The target is methylmalonyl-CoA epimerase from the Terrabacteria group.

Target sequence: MTSSAEHSRFLPPGDIHHIGIIVPDIAAAVADYRRLGFLAGETTRVPEQNVDIAAIRAGNSWIELMSPIDHDSGLGRFLANRGQGIHHVAYLVDDLRATLAGLAAGGVELIDREPRVGLHGWVIAFIHPRSCAGVLTELVERASTEAGH

Starting minibinder sequence: SSSSSSSSSIIESLQRRKIRLAAALTYYRRYGGSDSDSSSDENKEDLENAFISGQAFEFATYKATYPKMSDEELYELLEKEVAKLEKEIEELLQ

Computed backbone of the complex, before any changes:
């Protein structure tokens, strides 16, 4: 009947690494999350990416608040056209190149067909929102950080 | 003469918008279609560059903003916006 457990091994993405949330006013958003009981880090300005970012620890994952510095930008257009809220969701993977190859073979529409270095030095790739129920989706390769070395 | 709304300040703002948008187009032309040249080590090194990473994020954000547009439609939209900004800058510099 069923083959021996889908003869090809598709290793799904793992835990949520972070959720990127776009907001018009990052200080106000930080205050909102602090009222919910979260601990929010410092806001960091990243001019080359046109974004202010604040990280909020959520269990083993992060909430990444983002606000455009200059609203005449991709982030500013997202905010104006889609509104504040979730911009993207990121999942951990162990082998990003292999995962991308498997997803492409399965007909998933990739934005990045090859791994690249992201904003925080992470190795990442984006999947088109059409393949992700309308949500821009990021894959982040798990770092090989062994035993504090 | 208004000091905070001078033509110089407006021109600088338009130039920043143009540069950011043109950079997103450059990223699309290099990485947005089918595999242009998978054997190039120069492409790999470019993909690790922080400037290129920011352009890639910008492009992904455009796709998230207009999820129903084809890549060709999005490319044409961005080209038209660059051309519009160039014209606005030229008119202000006359």
């Amino acid at each position: 009947m069923t083959s021996s457990a889908e003869h090809s091994r598709f290793l799904p993405p793992g835990d949520i690494h972070h959720i990127g949330i776009i907001v018009p006013d990052i200080a106000a958003a930080v205050a909102d999350y602090r009222r919910l009981g979260f601990l929010a880090g410092e806001t960091t300005r990243v001019p080359e990416q046109n974004v202010d970012i604040a990280a909020i620890r959520a269990g083993n994952s992060w909430i990444e608040l983002m606000s455009p510095i200059d609203h005449d930008s991709g982030l500013g257009r997202f905010l104006a056209n889609r509104g504040q809220g979730i911009h993207h969701v990121a999942y951990l993977v162990d082998d990003l190149r292999a995962t991308l190859a498997g997803l492409a073979a399965g007909g998933v529409e990739l934005i990045d067909r090859e791994p690249r270095v992201g904003l925080h030095g992470w190795v990442i790739a984006f999947i088109h929102p059409r393949s992700c129920a309308g949500v821009l989706t990021e894959l982040v390769e798990r770092a090989s950080t062994e035993a504090g070395h | 003469s208004s000091s905070s709304s001078s033509s110089s300040s407006i021109i600088e703002s338009l130039q920043r918008r143009k540069i950011r948008l043109a950079a997103a187009l450059t990223y699309y032309r290099r990485y947005g279609g089918s595999d242009s040249d998978s054997s190039s080590d120069e492409n790999k090194e470019d993909l690790e560059n922080a400037f290129i990473s920011g352009q890639a994020f910008e492009f992904a954000t455009y796709k998230a903003t207009y999820p129903k547009m084809s890549d060709e439609e999005l490319y044409e939209l961005l080209e038209k916006e660059v051309a519009k900004l160039e014209k606005e800058i030229e008119e202000l510099l006359q």

All structures and binding outcomes here are computed predictions, and none comes from an experiment.

How do the binder mutations p.Tyr27Trp, p.Ser53Gln, p.Tyr62Phe and p.Thr65Asp affect binding relative to the parent, the best design so far? Tyr27 hydrogen-bonds to target Asp112, and Ser53 to the backbone of target Val117. On the second helix, Tyr62 rests against target Gly74 and Arg77, and Thr65 against target Arg77, Phe78 and Asn81.

Predicted binding weakens sharply, and the variant has no reliable pose. Larger side chains at 27 and 53 may disrupt the hydrogen bonds, but this trial cannot single out a mutation.

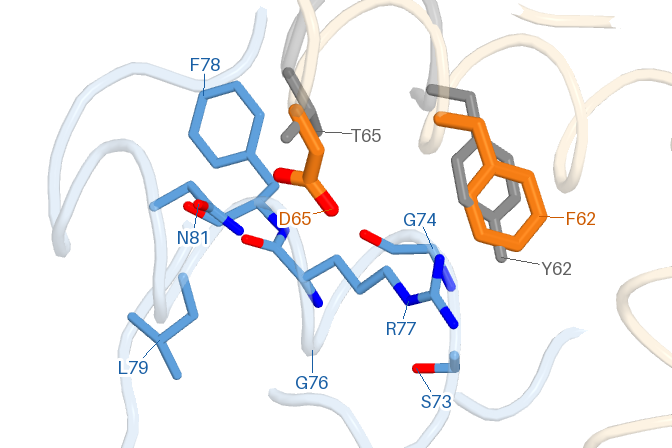
Binder p.Thr65Asp and p.Tyr62Phe overlaid on the parent's pose near target Gly74, Arg77, Phe78 and Asn81, with old side chains gray, new ones orange and target residues blue. The close-ups each come from a single predicted structure, whose polar contacts are dashed; only those that persist from model to model count as bonds in the text.

Is a variant with p.Arg20Gln, p.Glu48Leu, p.Ala60Gly and p.Met69Phe predicted to bind more strongly or more weakly? Arg20, on the first helix, forms a salt bridge with target Asp70 and touches Asn50 and Ser73. Ala60 sits against target Phe126 and Leu136, Met69 makes a backbone hydrogen bond with target Arg130, and binder Glu48 has no lasting contact.

Far more weakly, with no dependable placement. Glutamine cannot form a salt bridge, while glycine removes a methyl group and loosens a helix, so either could contribute.

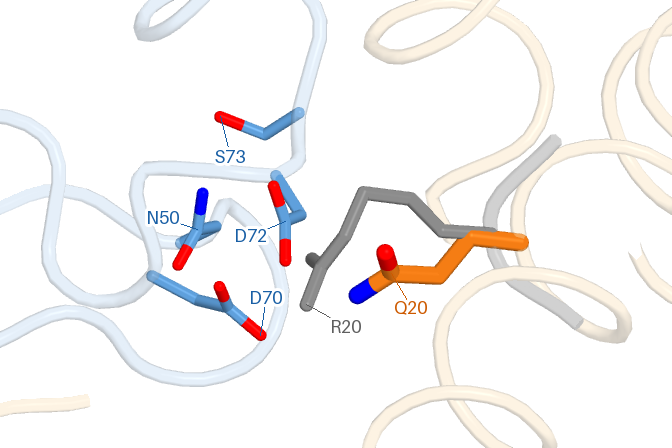
Binder p.Arg20Gln overlaid on the parent's pose near target Asn50, Asp70, Asp72 and Ser73.

What happens when the binder carries p.Tyr31Phe and p.Tyr66His? Tyr31, on the first helix, makes no consistent contact, and loop residue Tyr66 only grazes target Arg77 and Asn81.

Binding probably deteriorates greatly, and the complex becomes uncertain. The parent's sparse contacts at these positions do not explain it.

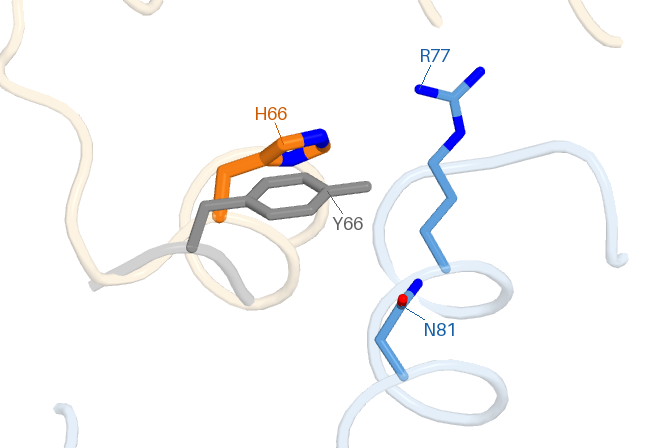
Binder p.Tyr66His overlaid on the parent's pose near target Arg77 and Asn81.

Does a variant with p.Arg16Gln and p.Glu58Pro retain, exceed or fall short of the parent's binding? Arg16 pairs with target Asp70, and Glu58, in the middle of the second helix, hydrogen-bonds to the backbone of target Gly74.

It is predicted to fall far short, with no credible pose. Proline lacks both glutamate's carboxylate and the backbone NH a helix needs, making it a plausible cause, though Arg16's charge is also gone.

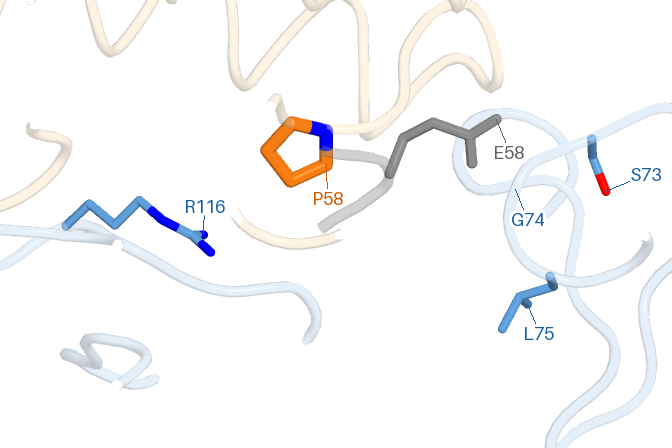
Binder p.Glu58Pro overlaid on the parent's pose near target Ser73, Gly74 and Leu75.

Should p.Thr61Val with p.Tyr62Gln be adopted or avoided? Thr61 nestles among target Gly74, Leu75, Phe78 and His87 and hydrogen-bonds to that histidine. Tyr62 lies against target Gly74 and Arg77.

Avoided: predicted binding drops steeply, and no pose is trustworthy. Valine has threonine's shape without its hydroxyl, so losing the bond to His87 may matter, as may losing the neighbouring aromatic ring.

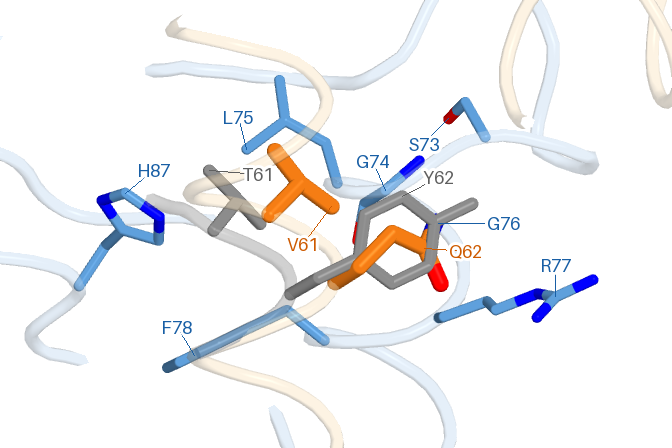
Binder p.Thr61Val and p.Tyr62Gln overlaid on the parent's pose near target Gly74, Arg77, Phe78 and His87.

Are p.Ala50Pro and p.Thr65Asp together favourable or unfavourable? Ala50, within the second helix, brushes target Gln49, while Thr65 meets target Arg77, Phe78 and Asn81.

They are predicted to be very unfavourable, leaving the binder's position unresolved. Proline could distort the helix that carries most of the interface, and the aspartate's own effect cannot be separated from that.

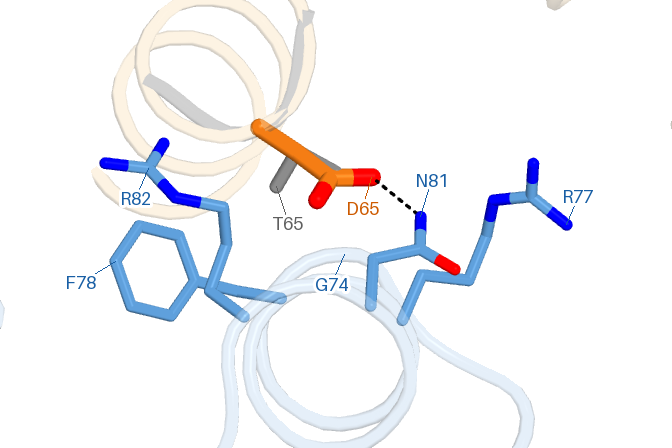
Binder p.Thr65Asp near target Arg77, Phe78, Asn81 and Arg82.

Do p.Tyr27Ala and p.Lys63Gln affect binding? Tyr27 hydrogen-bonds to target Asp112, and Lys63, late in the second helix, leans on target Ile111.

They do not appear to: predicted binding is about level, and the parent stays. Ala27 loses contact, while Gln63 keeps Ile111, reaches target His128 and Pro129, and hydrogen-bonds to His128. Elsewhere, binder Arg16 loses its bridge to target Asp70. Either Tyr27's bond is dispensable or the gains offset it.

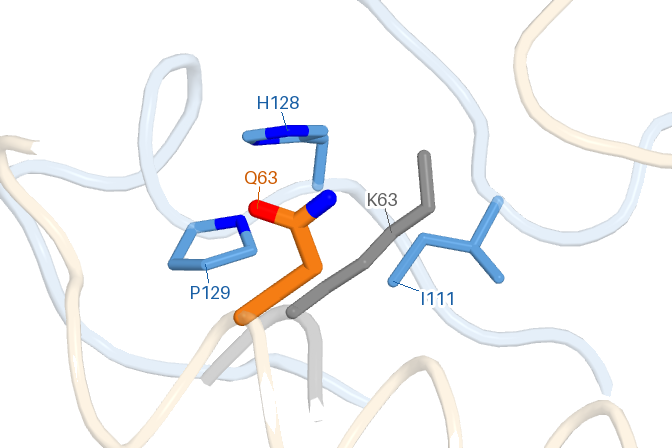
Binder p.Lys63Gln near target Ile111, His128 and Pro129.

Would p.Leu47Glu, p.Gly54Lys, p.Phe57His and p.Thr61Ser strengthen or weaken binding? Along the second helix, Leu47 touches target Arg116 and Gly54 skims target Gln49. Phe57 fits against target Leu75, His87, Leu119 and Phe126, next to Thr61 and its bond to His87.

They are predicted to weaken it greatly, and no convincing complex emerges. Histidine is more polar than phenylalanine, and serine lacks threonine's methyl group, so both may suit this largely hydrophobic patch poorly.

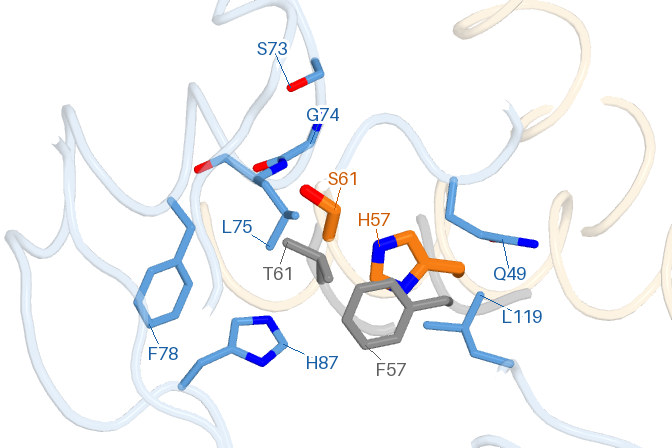
Binder p.Thr61Ser and p.Phe57His overlaid on the parent's pose near target Leu75, Phe78, His87 and Leu119.

What becomes of binding with p.Glu48Leu and p.Pro67Val? Binder Glu48 has no regular partner. Pro67, in the loop after the second helix, touches target Arg82 and makes a backbone hydrogen bond with target Arg130.

Binding probably deteriorates, and the pose is uncertain. Proline's rigidity may help shape the loop, although the leucine could also be responsible.

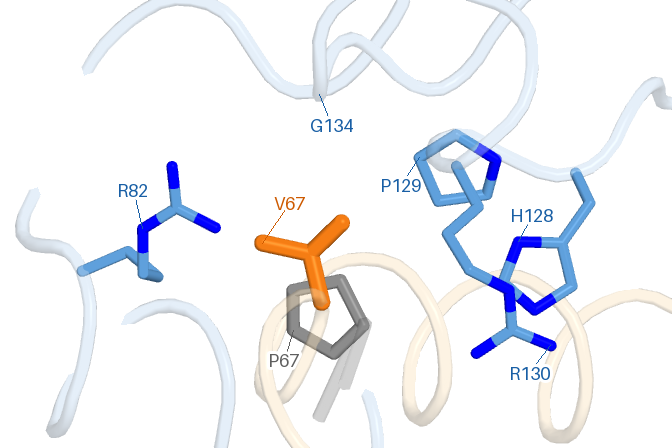
Binder p.Pro67Val near target Arg82, Pro129, Arg130 and Gly134.

How does a variant with p.Leu47Met and p.Lys63Met measure up to the parent? Leu47 rests on target Arg116, and Lys63 on target Ile111.

It is predicted to retain about the same binding, so the parent is kept. Met47 loses steady contact, Met63 adds target His128 and Pro129, and binder Asp71 gains a salt bridge with target Arg130. Position 63 seems tolerant, accepting both polar and nonpolar replacements.

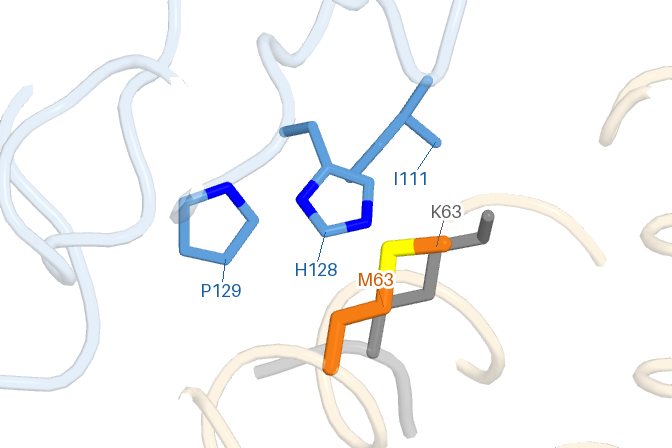
Binder p.Lys63Met near target Ile111, His128 and Pro129.

Should p.Arg16Gln, p.Leu47Phe, p.Ala64Lys and p.Pro67Ala be taken up or passed over? Arg16 pairs with target Asp70, Leu47 meets target Arg116, and Pro67 contacts target Arg82 and Arg130. Ala64 tucks against target Phe78 and Leu136, its backbone bonded to Arg82.

Passed over: predicted binding falls heavily, without a dependable pose. A long, charged lysine seems ill suited to Ala64's snug hydrophobic site, though the other mutations may share the blame.

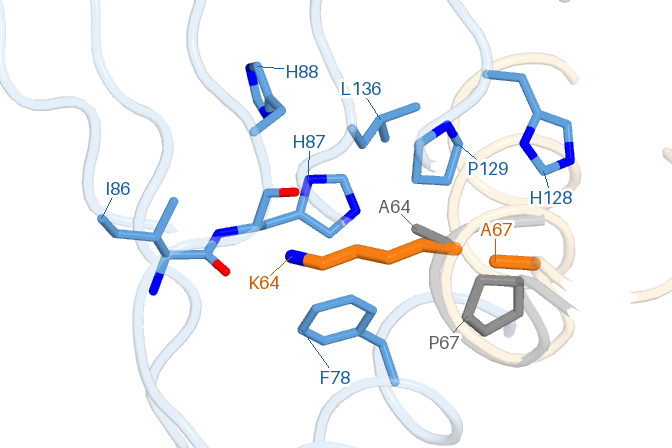
Binder p.Ala64Lys and p.Pro67Ala overlaid on the parent's pose near target Phe78, His87, Pro129 and Leu136.

Is the combination of p.Arg20His, p.Lys63Ala, p.Thr65Asp and p.Lys68Asp favourable or unfavourable? Arg20 bridges to target Asp70 and touches Asn50 and Ser73. Lys63 meets target Ile111, Thr65 lies against target Arg77, Phe78 and Asn81, and loop residue Lys68 grazes target Arg130.

It is predicted to be highly favourable, and this variant becomes the parent. His20 hydrogen-bonds to target Asp70 and lies against Asp72 and Ser73, while binder Arg16 gains a bridge to Asp72. Ala63 touches target His128 and Pro129. Asp65 hydrogen-bonds to target Asn81 and forms a salt bridge with Arg82, and Asp68 still only grazes Arg130.

Removing lysines and adding aspartates plausibly suits this arginine-rich edge of the target, though no mutation earns the credit alone. Since p.Thr65Asp also appeared in two poor variants, their other mutations may have caused those losses.

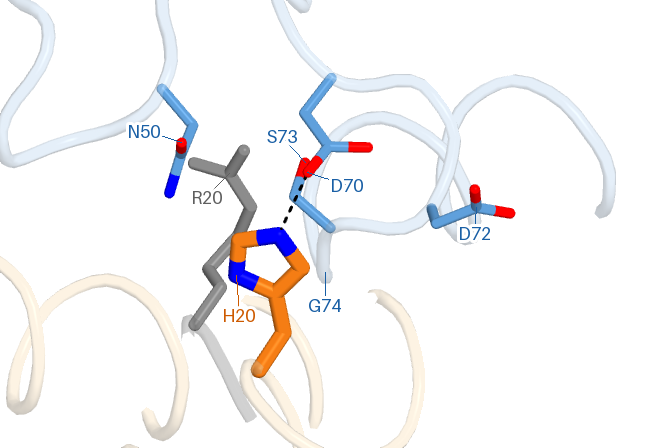
Binder p.Arg20His near target Asn50, Asp70, Asp72 and Ser73.

Do p.His20Arg and p.Ser34Pro change binding? His20 hydrogen-bonds to target Asp70 and touches Asp72 and Ser73, while loop residue Ser34 has no stable contact.

They seem to: predicted binding weakens. Arg20 regains its bridge to Asp70 but does not touch Asp72, and binder Arg16 loses its packing there. Pro34 just reaches target Arg113. The compact histidine may fit this acidic loop better, but the proline clouds the comparison.

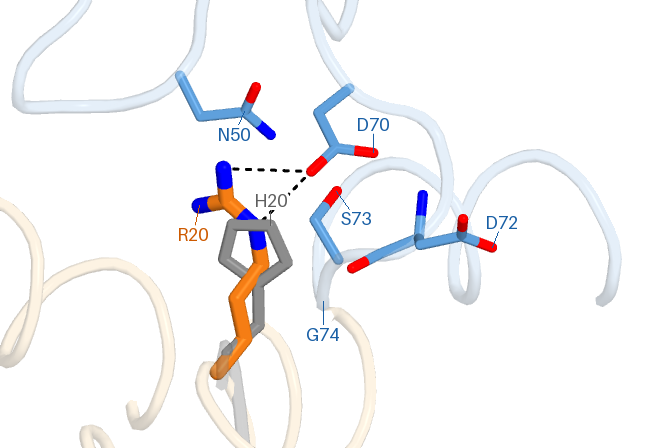
Binder p.His20Arg near target Asn50, Asp70, Asp72 and Ser73.

Are p.Gly33Tyr and p.Thr61Ile expected to strengthen or weaken binding? Loop residue Gly33 brushes target Arg113. Thr61 sits among target Gly74, Leu75 and Phe78 and hydrogen-bonds to His87.

They are expected to weaken it greatly. Tyr33 finds no lasting partner, and Ile61 keeps only Gly74 and Leu75. Binder Phe57 also loses target Leu75 and His87, suggesting that a bulkier residue with no hydroxyl unseats this part of the helix.

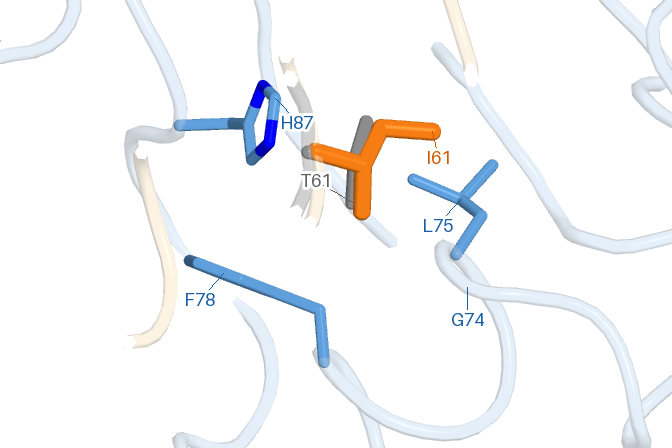
Binder p.Thr61Ile near target Gly74, Leu75, Phe78 and His87.

What happens to binding with p.Gly54Ala and p.Asp71Ser? Gly54, in the second helix, skims target Glu48 and Gln49. Asp71, at the start of the third helix, hydrogen-bonds to target His128.

Binding probably improves, and both mutations pass into the new parent. Ala54's contacts remain marginal, while Ser71 hydrogen-bonds to target Glu109 through both side chain and backbone. Binder Tyr62, Asp65 and Tyr66 gain contacts with target Arg77. Alanine may steady the helix, and serine may approach Glu109 without aspartate's charge repulsion; their shares are unknown.

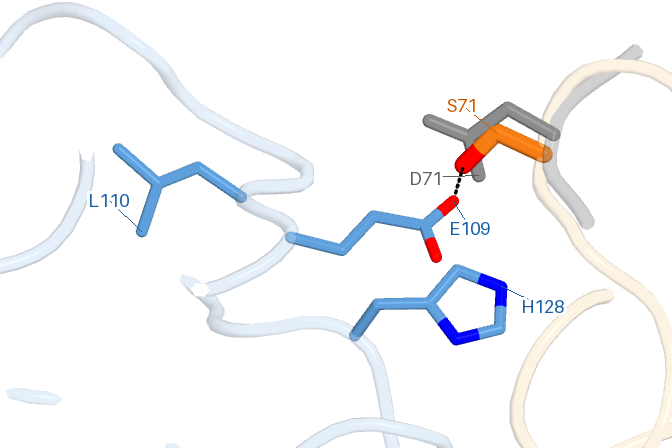
Binder p.Asp71Ser near target Glu109, Leu110 and His128.

Does a variant with p.His20Lys and p.Ala60Pro exceed, match or trail the parent? His20 engages target Asp70, Asp72 and Ser73, and Ala60 sits against target Ile111, Phe126 and Leu136.

It is predicted to trail far behind. Lys20 makes no steady contact, and binder Arg16 loses target Asp72, so positive charge alone seems insufficient at position 20. Pro60 keeps alanine's partners but may strain the helix.

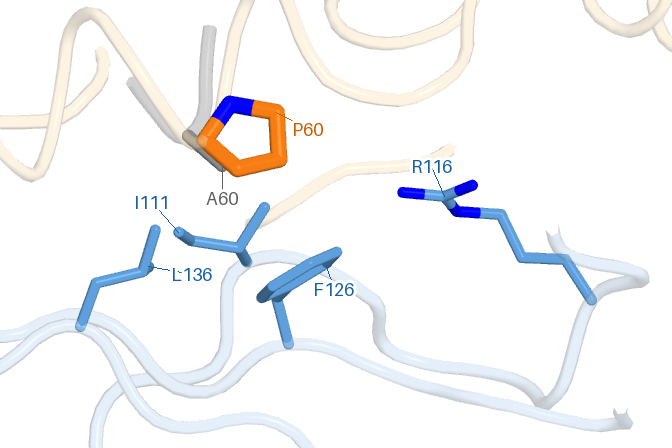
Binder p.Ala60Pro near target Ile111, Phe126 and Leu136.

Should p.Tyr31Leu, p.Gly32Leu, p.Thr61Val and p.Ala64Phe be kept or rejected? Tyr31 and Gly32 lightly touch target Arg113. Thr61 contacts target Gly74, Leu75 and Phe78 and bonds to His87, while Ala64 meets target Phe78 and Leu136 and bonds through its backbone to Arg82.

Rejected: predicted binding drops sharply. Neither leucine holds a contact, and Val61 loses Phe78 and His87. Phe64 adds target His87 and Pro129 but loses the Arg82 bond, and binder Tyr62 and Asp65 lose their contacts with target Arg77. The large ring may wedge the helix away, compounding the missing hydroxyl.

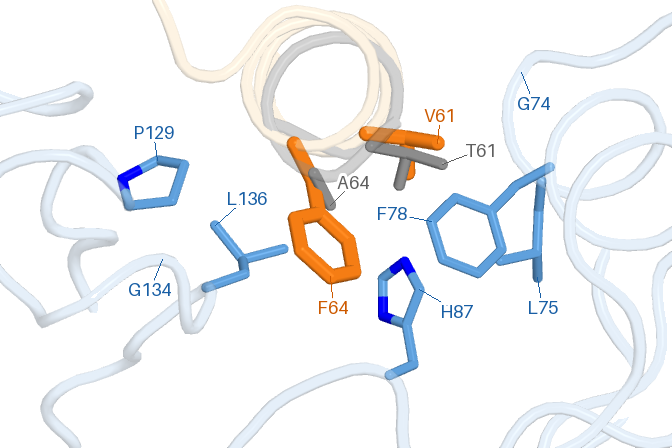
Binder p.Ala64Phe and p.Thr61Val near target Leu75, Phe78, His87, Pro129 and Leu136.

Are p.Arg16Leu and p.Ser53Thr favourable or unfavourable together? Arg16 forms salt bridges with target Asp70 and Asp72, and Ser53 hydrogen-bonds to the backbone of target Val117.

The prediction is unfavourable. Thr53 preserves the hydrogen bond, whereas Leu16 merely touches Asp72. Binder Asp65 and Glu81 also lose their bridges to target Arg77. The missing positive charge beside the acidic loop is the likelier cause.

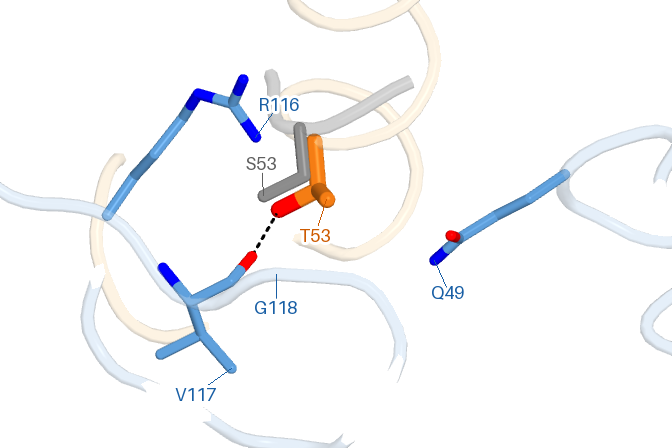
Binder p.Ser53Thr near target Gln49, Arg116, Val117 and Gly118.

The best design overall carries p.Arg20His, p.Gly54Ala, p.Lys63Ala, p.Thr65Asp, p.Lys68Asp and p.Asp71Ser. It is predicted to bind far better than the starting design, with a confidently modelled interface.

Final sequence: SSSSSSSSSIIESLQRRKIHLAAALTYYRRYGGSDSDSSSDENKEDLENAFISAQAFEFATYAADYPDMSSEELYELLEKEVAKLEKEIEELLQ

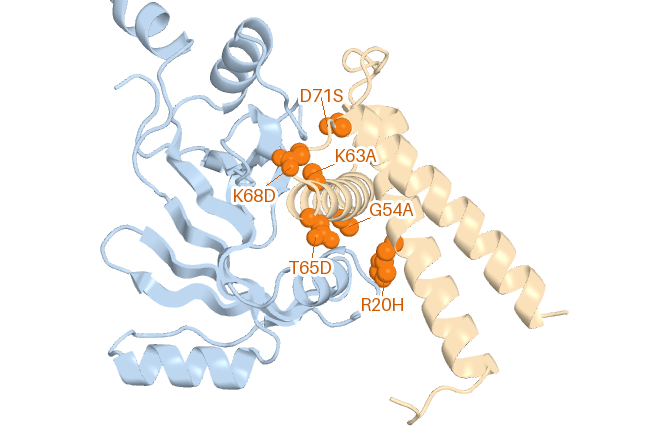
The final complex, with the target pale blue, the binder pale orange and side chains that differ from the start as orange spheres.

The predictions favour an unbroken second helix laid across target Leu75, Phe78, His87, Phe126 and Leu136. The binder supplies an aromatic Phe57, small alanines at 60 and 64, and Thr61, whose size and hydroxyl suit target His87. Every variant replacing Thr61 fares far worse, though always with other mutations present.

Around that core, the predictions favour complementary polar groups. Binder Arg16, Arg17 and His20 face target Asp70 and Asp72, while binder Tyr62, Asp65, Tyr66 and Glu81 gather around target Arg77. Serines at 53 and 71 hydrogen-bond to the target's Val117 backbone and Glu109, and position 63 accepts several uncharged side chains. The predictions argue against prolines within the second helix, bulky residues at 61 or 64, a more polar residue at 57, and loss of the positive charge at 16.